# Shaping a minibinder against ComFB

The target is the competence protein ComFB from Spongiibacter, or possibly one domain of it. The site is a largely helical surface where hydrophobic side chains lie among acidic and basic ones.

Target sequence: MFLSEDVHNFMEALVEEEFSRRNLPSQYERSYLEDLFCLSLNALPAKYVRHALDMRMYMSPEERGELELQVRKAVENASEILRRDRRSENRDD

Starting minibinder, 89 residues: NELFERFKRYRGSEKLANVMEKYADKLEKFVAENFGDGSPESREKTREKLRDTLRFLFRQHGLPPDEEVIDEIVSEIMREVERELKEEQ

Modelled complex:
Amino acid sequence: MFLSEDVHNFMEALVEEEFSRRNLPSQYERSYLEDLFCLSLNALPAKYVRHALDMRMYMSPEERGELELQVRKAVENASEILRRDRRSENRDD
Amino acid sequence: NELFERFKRYRGSEKLANVMEKYADKLEKFVAENFGDGSPESREKTREKLRDTLRFLFRQHGLPPDEEVIDEIVSEIMREVERELKEEQ
Repeated sequence: MFLSEDVHNFMEALVEEEFSRRNLPSQYERSYLEDLFCLSLNALPAKYVRHALDMRMYMSPEERGELELQVRKAVENASEILRRDRRSENRDD
Repeated sequence: NELFERFKRYRGSEKLANVMEKYADKLEKFVAENFGDGSPESREKTREKLRDTLRFLFRQHGLPPDEEVIDEIVSEIMREVERELKEEQ
């Protein structure tokens, strides 16, 4: 029994949408995107749901705007962290 | 029924057909709830909400983003809901 297949962190979808909005997949290798994704998610409160589509369909515009702003800031902050880290060492392992 | 069979044939994708089988009724109810007065402005707002919902659904299930397919599904759902609302008045 794999409960992780039936429960979702809704914030993952929002972070991926923000990555797409910024056109990041065309600019960076997968390893960078994975690091950015982890850092962004770890800076966000999780929102675990069983029915992500229902959440998306019926979320108020106000709540959606608040979540999208939180996500945007988290991705921006994570990008800054990675930029400083890559510049200081230029090694990543 | 008819929407279900139509979705099963979209691009020959079994994954898309299975997703639409699971969610078509829910999407139709969502559209019906948001249909408003049926004006051109109200219909366009509903289409945009449905597009957003379908983009989310495609991403959630690992379907490639395909705006042409999404627009086709939107048109089918809108047509079906309009028919049903007309019959229930």

At the start, the binder's helix 2 lies against target Leu53, Asp54, Met57 and Tyr58. Helix 3 sets Phe56 among target Phe10, Ala13, Ala52, Leu53 and Arg56, and pairs Asp52 with target Arg56 and Arg64. Residues belong to the binder unless marked as the target's, and each mutant is compared with its parent, the best design so far.

All structures and effects on binding are computed estimates, untested by experiment.

## 1. Phe7→Ile + Glu48→Val

With Phe7→Ile + Glu48→Val, the complex is predicted to stay about as strong as before. Neither position, in helices 1 and 3 respectively, makes lasting contact with the target before or after. The parent stays.

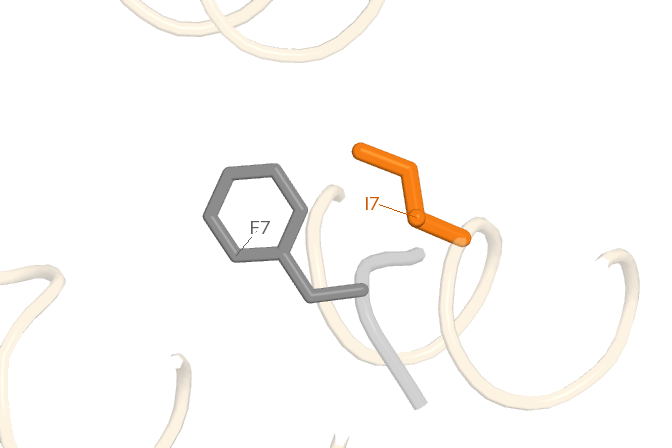
Phe7→Ile, with the old binder laid onto the new pose, old side chain gray and new orange; target residues, blue elsewhere, are too distant to draw. In every panel, a dashed line is a polar contact in that particular model; the discussion ignores those that don't recur across predictions.

## 2. Asp52→Trp + Phe56→Gln + Gln60→Val

The modeled interaction of the Asp52→Trp + Phe56→Gln + Gln60→Val mutant loses much of the parent's strength. The binder cannot be placed reliably. Tryptophan cannot form Asp52's salt bridges, and polar glutamine probably suits Phe56's hydrophobic surroundings poorly, but the effects cannot be separated.

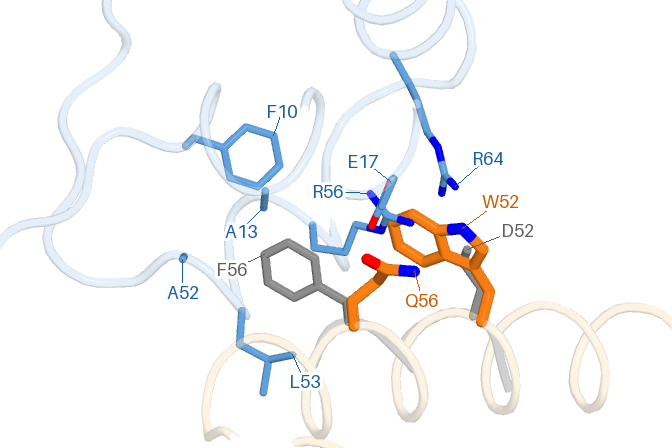
Phe56→Gln and Asp52→Trp, laid onto the parent's pose, near target Phe10, Leu53, Arg56 and Arg64.

## 3. Lys26→Leu + Phe56→Tyr + Arg59→Lys

Lys26→Leu + Phe56→Tyr + Arg59→Lys: predicted binding deteriorates sharply. No dependable arrangement emerges. Leucine cannot keep Lys26's salt bridge to target Asp54, which may contribute, although the added hydroxyl at 56 and the shorter base at 59 arrive with it.

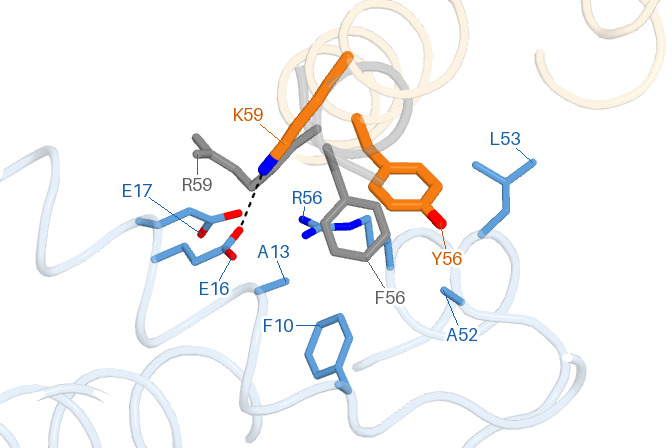
Phe56→Tyr and Arg59→Lys with target Phe10, Ala13, Glu16 and Glu17.

## 4. Leu57→Phe + Gln60→Asn

Bearing Leu57→Phe + Gln60→Asn, the binder is expected to bind less strongly. Phe57 meets target Leu53 as leucine did. Gln60 grazed target Ala52, Asn60 grazes target His8 as well, and Arg59 gains contact with target Glu16. These contacts do not explain the loss.

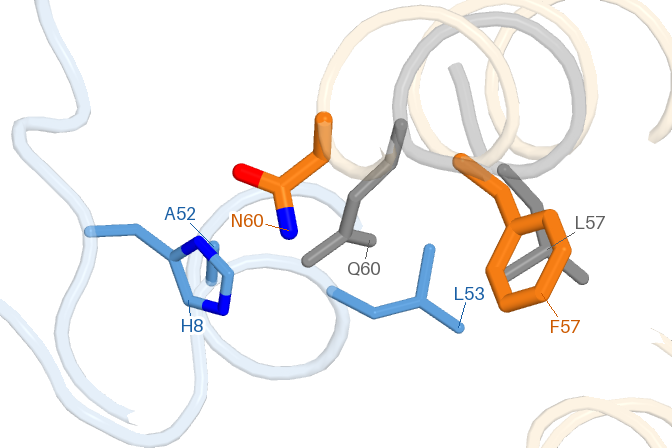
Gln60→Asn and Leu57→Phe with target His8, Ala52 and Leu53.

## 5. Phe30→Leu + Phe56→Leu

Phe30→Leu + Phe56→Leu gives what is predicted to be a far poorer binder, and its position is uncertain. In the parent, Phe30 covers target Met57 and Tyr58, while Phe56 occupies the patch around target Phe10. Leucine keeps the hydrophobic character, so ring size or shape probably matters at one or both positions.

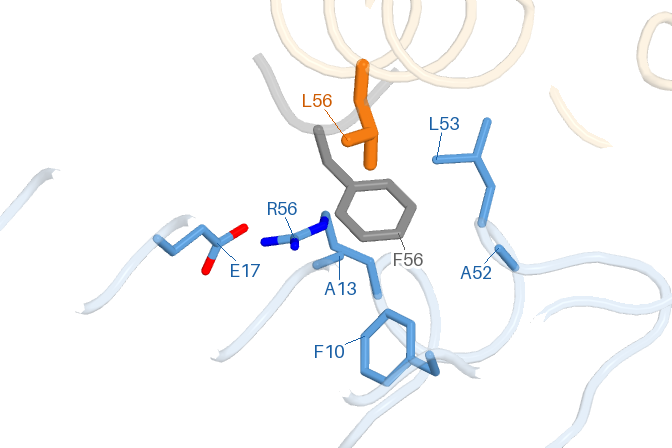
Phe56→Leu with target Phe10, Ala13, Ala52, Leu53 and Arg56.

## 6. Phe30→Val + Glu33→Pro

Computed binding after Phe30→Val + Glu33→Pro is far worse than the parent's, with no trustworthy placement. Valine has less reach than Phe30, and proline lacks the side chain with which Glu33 hydrogen-bonds to target Tyr58. Proline may also distort helix 2.

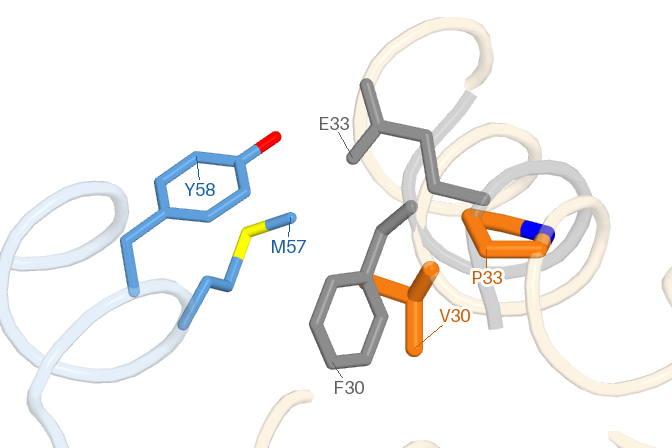
Phe30→Val and Glu33→Pro with target Met57 and Tyr58.

## 7. Tyr23→His + Leu54→Met + Arg59→Ile

With Tyr23→His + Leu54→Met + Arg59→Ile, the modeled complex holds about as well as before. His23 keeps tyrosine's contact with target Leu53, and position 54 remains off the interface. Ile59 touches target Glu16 and Glu17, where arginine touched only the latter. None of these substitutions is kept here.

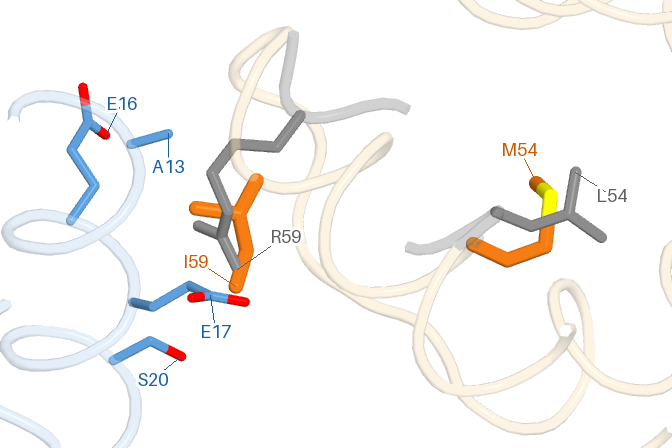
Arg59→Ile and Leu54→Met with target Ala13, Glu16, Glu17 and Ser20.

## 8. Tyr23→His + Asp52→Gly + Leu54→Met

The Tyr23→His + Asp52→Gly + Leu54→Met mutant loses a great deal of predicted strength and finds no clear seat on the target. The substitutions at 23 and 54 were tolerated in mutant 7, so suspicion falls on glycine. It removes the charge that pairs with target Arg56 and Arg64, and may loosen helix 3.

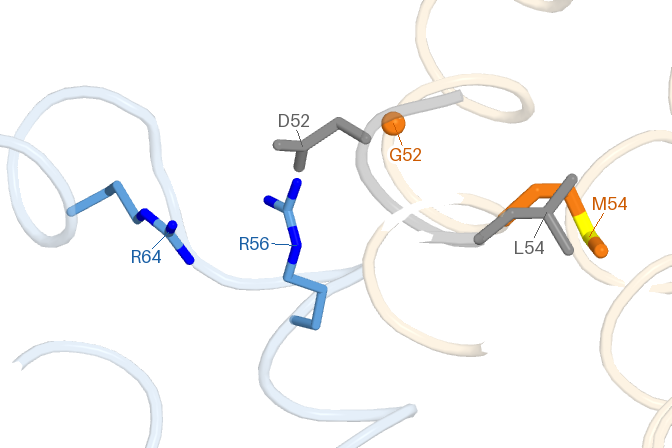
Asp52→Gly and Leu54→Met with target Arg56 and Arg64.

## 9. Tyr23→His + Thr53→Ile + Gln60→Leu

Tyr23→His + Thr53→Ile + Gln60→Leu: predicted binding improves over the parent. His23 still meets target Leu53. Thr53 touched target Leu53 and Met57, whereas Ile53 lies against target Arg56 and Met57. Leu60 rests on target His8 and Ala52, where glutamine only brushed the latter, and Leu27 now reaches target Met57.

Replacing polar side chains with hydrophobic ones plausibly improves packing, though no single substitution can take the credit. This mutant becomes the parent.

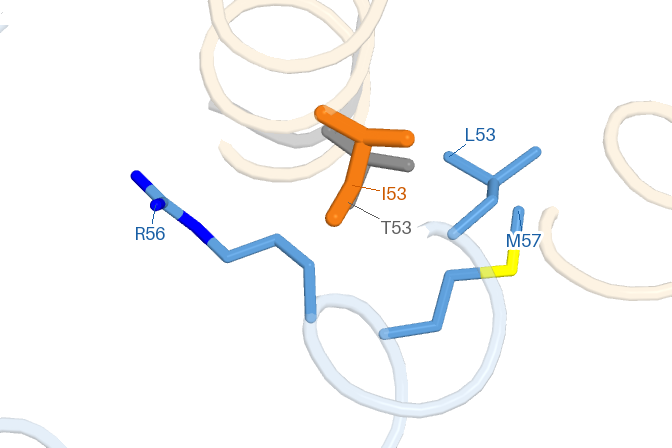
Thr53→Ile with target Leu53, Arg56 and Met57.

## 10. Phe30→Leu + Phe56→Met

Bearing Phe30→Leu + Phe56→Met, the binder is predicted to bind far less strongly. Its placement is unresolved. As in mutant 5, both the ring against target Met57 and the ring beside target Phe10 are gone, and flexible methionine does not rescue the combination.

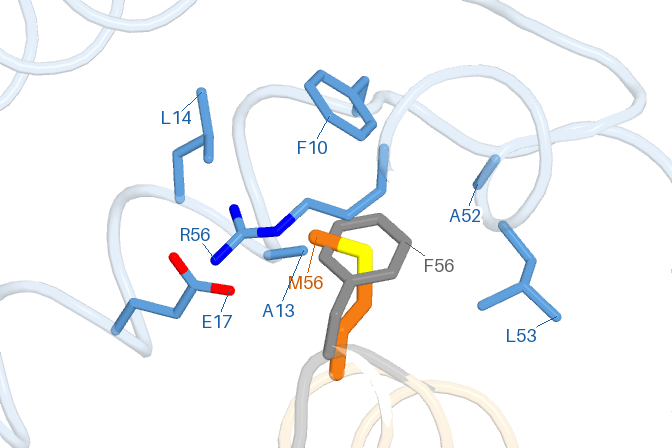
Phe56→Met with target Phe10, Ala13, Leu14, Leu53 and Arg56.

## 11. His23→Ser + Leu27→Ala + Asp52→Glu

His23→Ser + Leu27→Ala + Asp52→Glu is expected to make a poorer binder than the parent. The smaller Ser23 and Ala27 only skim target Leu53 and Met57, respectively. Glu52 keeps the salt bridge to target Arg56 but loses target Arg64. Ile53 also loses target Arg56, while Arg59 gains target Ala13. Thinner packing and the missing bridge may both contribute.

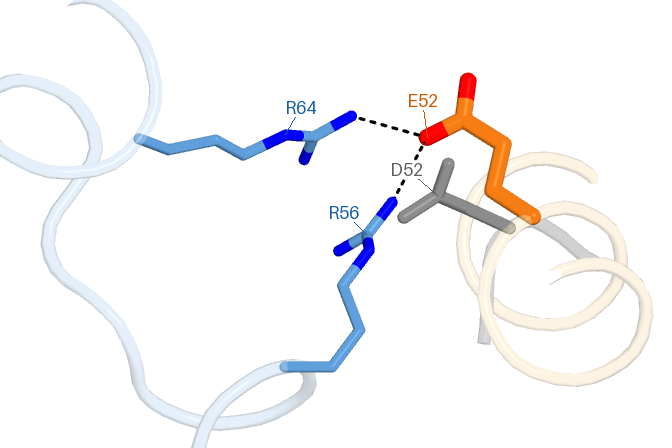
Asp52→Glu with target Arg56 and Arg64.

## 12. Phe7→Ile + Arg59→Ile

Predicted binding after Phe7→Ile + Arg59→Ile is better than the parent's. Position 7 stays off the interface. Ile59 keeps arginine's contacts with target Glu16 and Glu17 and adds target Ala13, while Asp52 now sits near the like charge of target Glu17.

Both substitutions appeared in neutral mutants earlier, so context seems to matter. The hydrophobic contact with target Ala13, absent in mutant 7, may help. Both are carried forward.

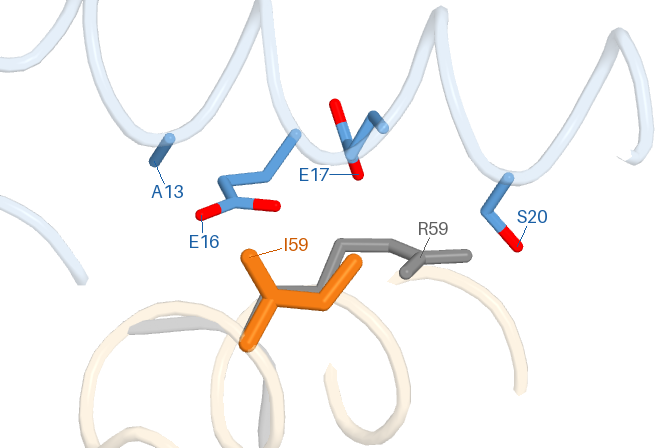
Arg59→Ile with target Ala13, Glu16, Glu17 and Ser20.

## 13. Phe30→Met + Asp52→Asn + Phe56→Tyr

Owing to Phe30→Met + Asp52→Asn + Phe56→Tyr, the modeled complex weakens greatly, and its geometry becomes unreliable. Asparagine offers no charge to target Arg56 and Arg64, and methionine no ring to target Met57 and Tyr58. Either could be costly, and tyrosine's share is unknown.

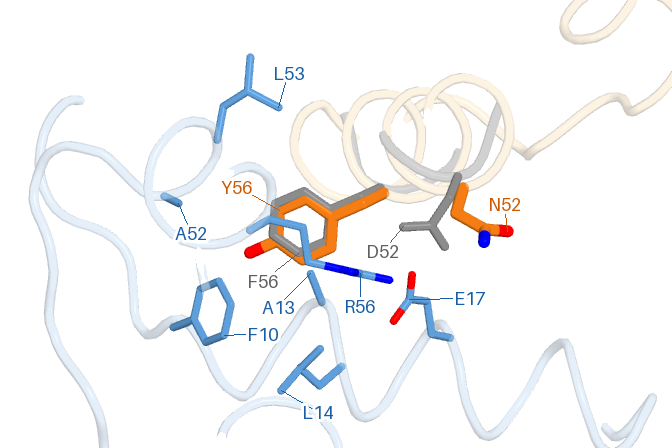
Phe56→Tyr and Asp52→Asn with target Phe10, Glu17, Leu53 and Arg56.

## 14. Leu27→Phe + Phe56→Val

The computed interaction of the Leu27→Phe + Phe56→Val mutant is far weaker than the parent's, with no convincing fit. Valine is probably too small to span Phe56's patch, and a ring at 27 might crowd target Met57, which leucine already touches.

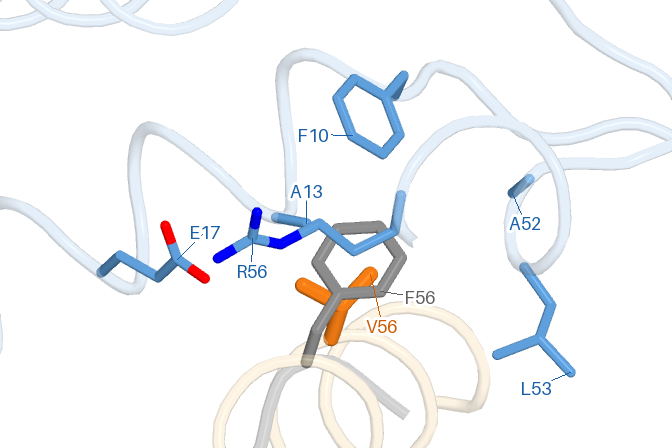
Phe56→Val with target Phe10, Ala13, Ala52, Leu53 and Arg56.

## 15. Lys26→Phe + Asp52→Gly + Leu60→Ile

Lys26→Phe + Asp52→Gly + Leu60→Ile: predicted binding deteriorates severely. The new contacts cannot be read with confidence, but the partners of target Asp54, Arg56 and Arg64 are gone. Losing those salt bridges seems a likelier cause than reshaping the side chain beside target His8 and Ala52.

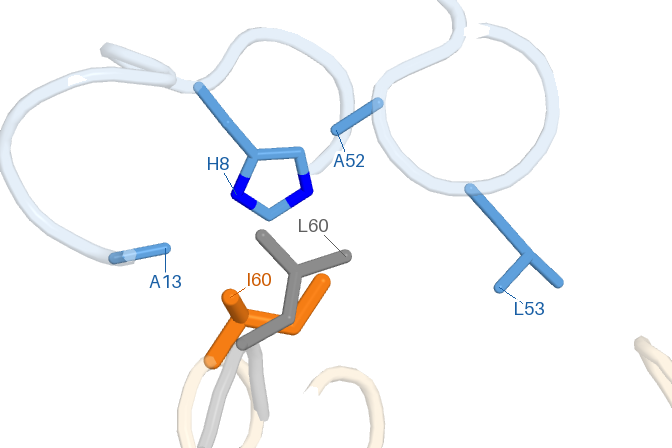
Leu60→Ile, laid onto the parent's pose, with target His8, Ala13, Ala52 and Leu53.

## 16. His23→Arg + Phe56→Tyr + Ile59→Tyr

Bearing His23→Arg + Phe56→Tyr + Ile59→Tyr, the binder is expected to bind with roughly unchanged strength. Tyr56 keeps all of phenylalanine's partners, which suggests that tyrosine alone does not account for mutants 3 and 13.

Arg23 only grazes target Leu53, Tyr59 loses target Glu17, and Leu27 loses target Met57. Possibly in compensation, Leu60 reaches target Leu53 and Asp52 no longer sits near target Glu17. Lys26 shifts its packing from target Asp54 to target Met57. The parent stays.

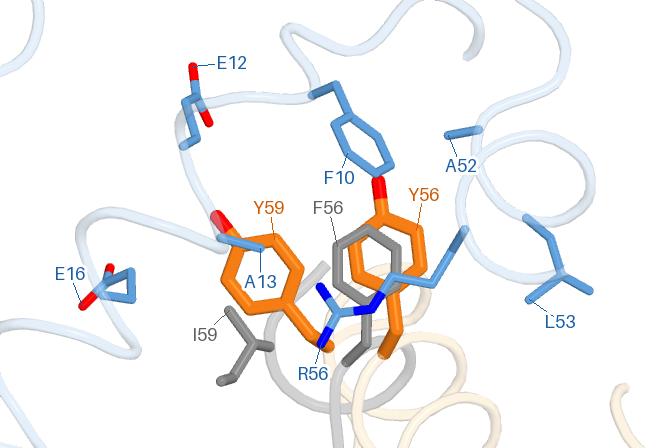
Phe56→Tyr and Ile59→Tyr with target Phe10, Ala13, Glu16, Leu53 and Arg56.

## 17. Val31→Gly + His61→Tyr

Val31→Gly + His61→Tyr is predicted to make a better binder than the parent. Position 31, in helix 2, has no lasting target contact either way. Unlike histidine, Tyr61 in helix 3 brushes target His8, and Lys26 gains target Met57. These small changes do not clearly explain the gain. Both substitutions are kept.

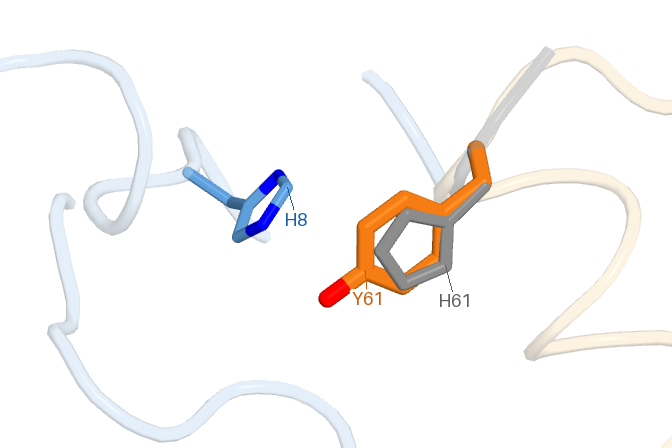
His61→Tyr with target His8.

## The resulting design

Mutant 17 is the best overall, with a confidently modeled interface and far better predicted binding than the start. It carries Phe7→Ile + Tyr23→His + Val31→Gly + Thr53→Ile + Arg59→Ile + Gln60→Leu + His61→Tyr.

Final sequence: NELFERIKRYRGSEKLANVMEKHADKLEKFGAENFGDGSPESREKTREKLRDILRFLFILYGLPPDEEVIDEIVSEIMREVERELKEEQ

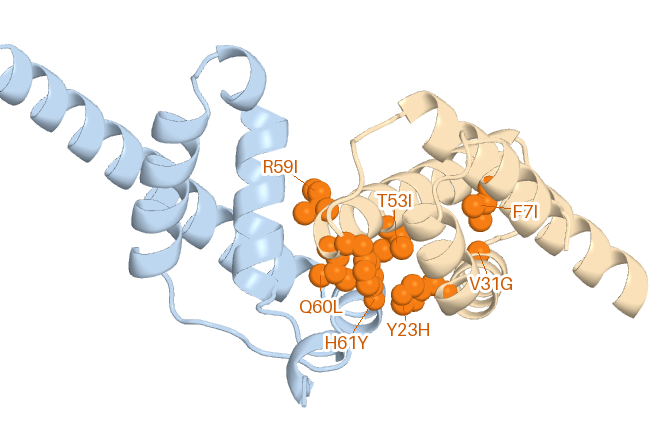
The final complex, target pale blue and binder pale orange, with side chains that differ from the start as orange spheres.

## What ComFB wants from a binder

The predictions favor an aromatic ring at binder position 56, among target Phe10, Ala13, Ala52, Leu53 and Arg56. Phenylalanine serves, as does tyrosine in one combination. They also favor Phe30 against target Met57 and Tyr58, supported by hydrophobic Leu27, Ile53, Leu57, Ile59 and Leu60. Position 23 accepts histidine or tyrosine against target Leu53.

Around this packing, the favored designs keep Asp52 paired with target Arg56 and Arg64, Lys26 with target Asp54, and Glu33 with target Tyr58. The final model also pairs Lys22 with target Asp6.

The predictions argue against non-aromatic residues at 30 or 56, removing the charge at 26 or 52, shrinking 23 and 27 together, and proline at 33. Each warning comes from combined substitutions, so the best supported are those that recur, at positions 30, 52 and 56.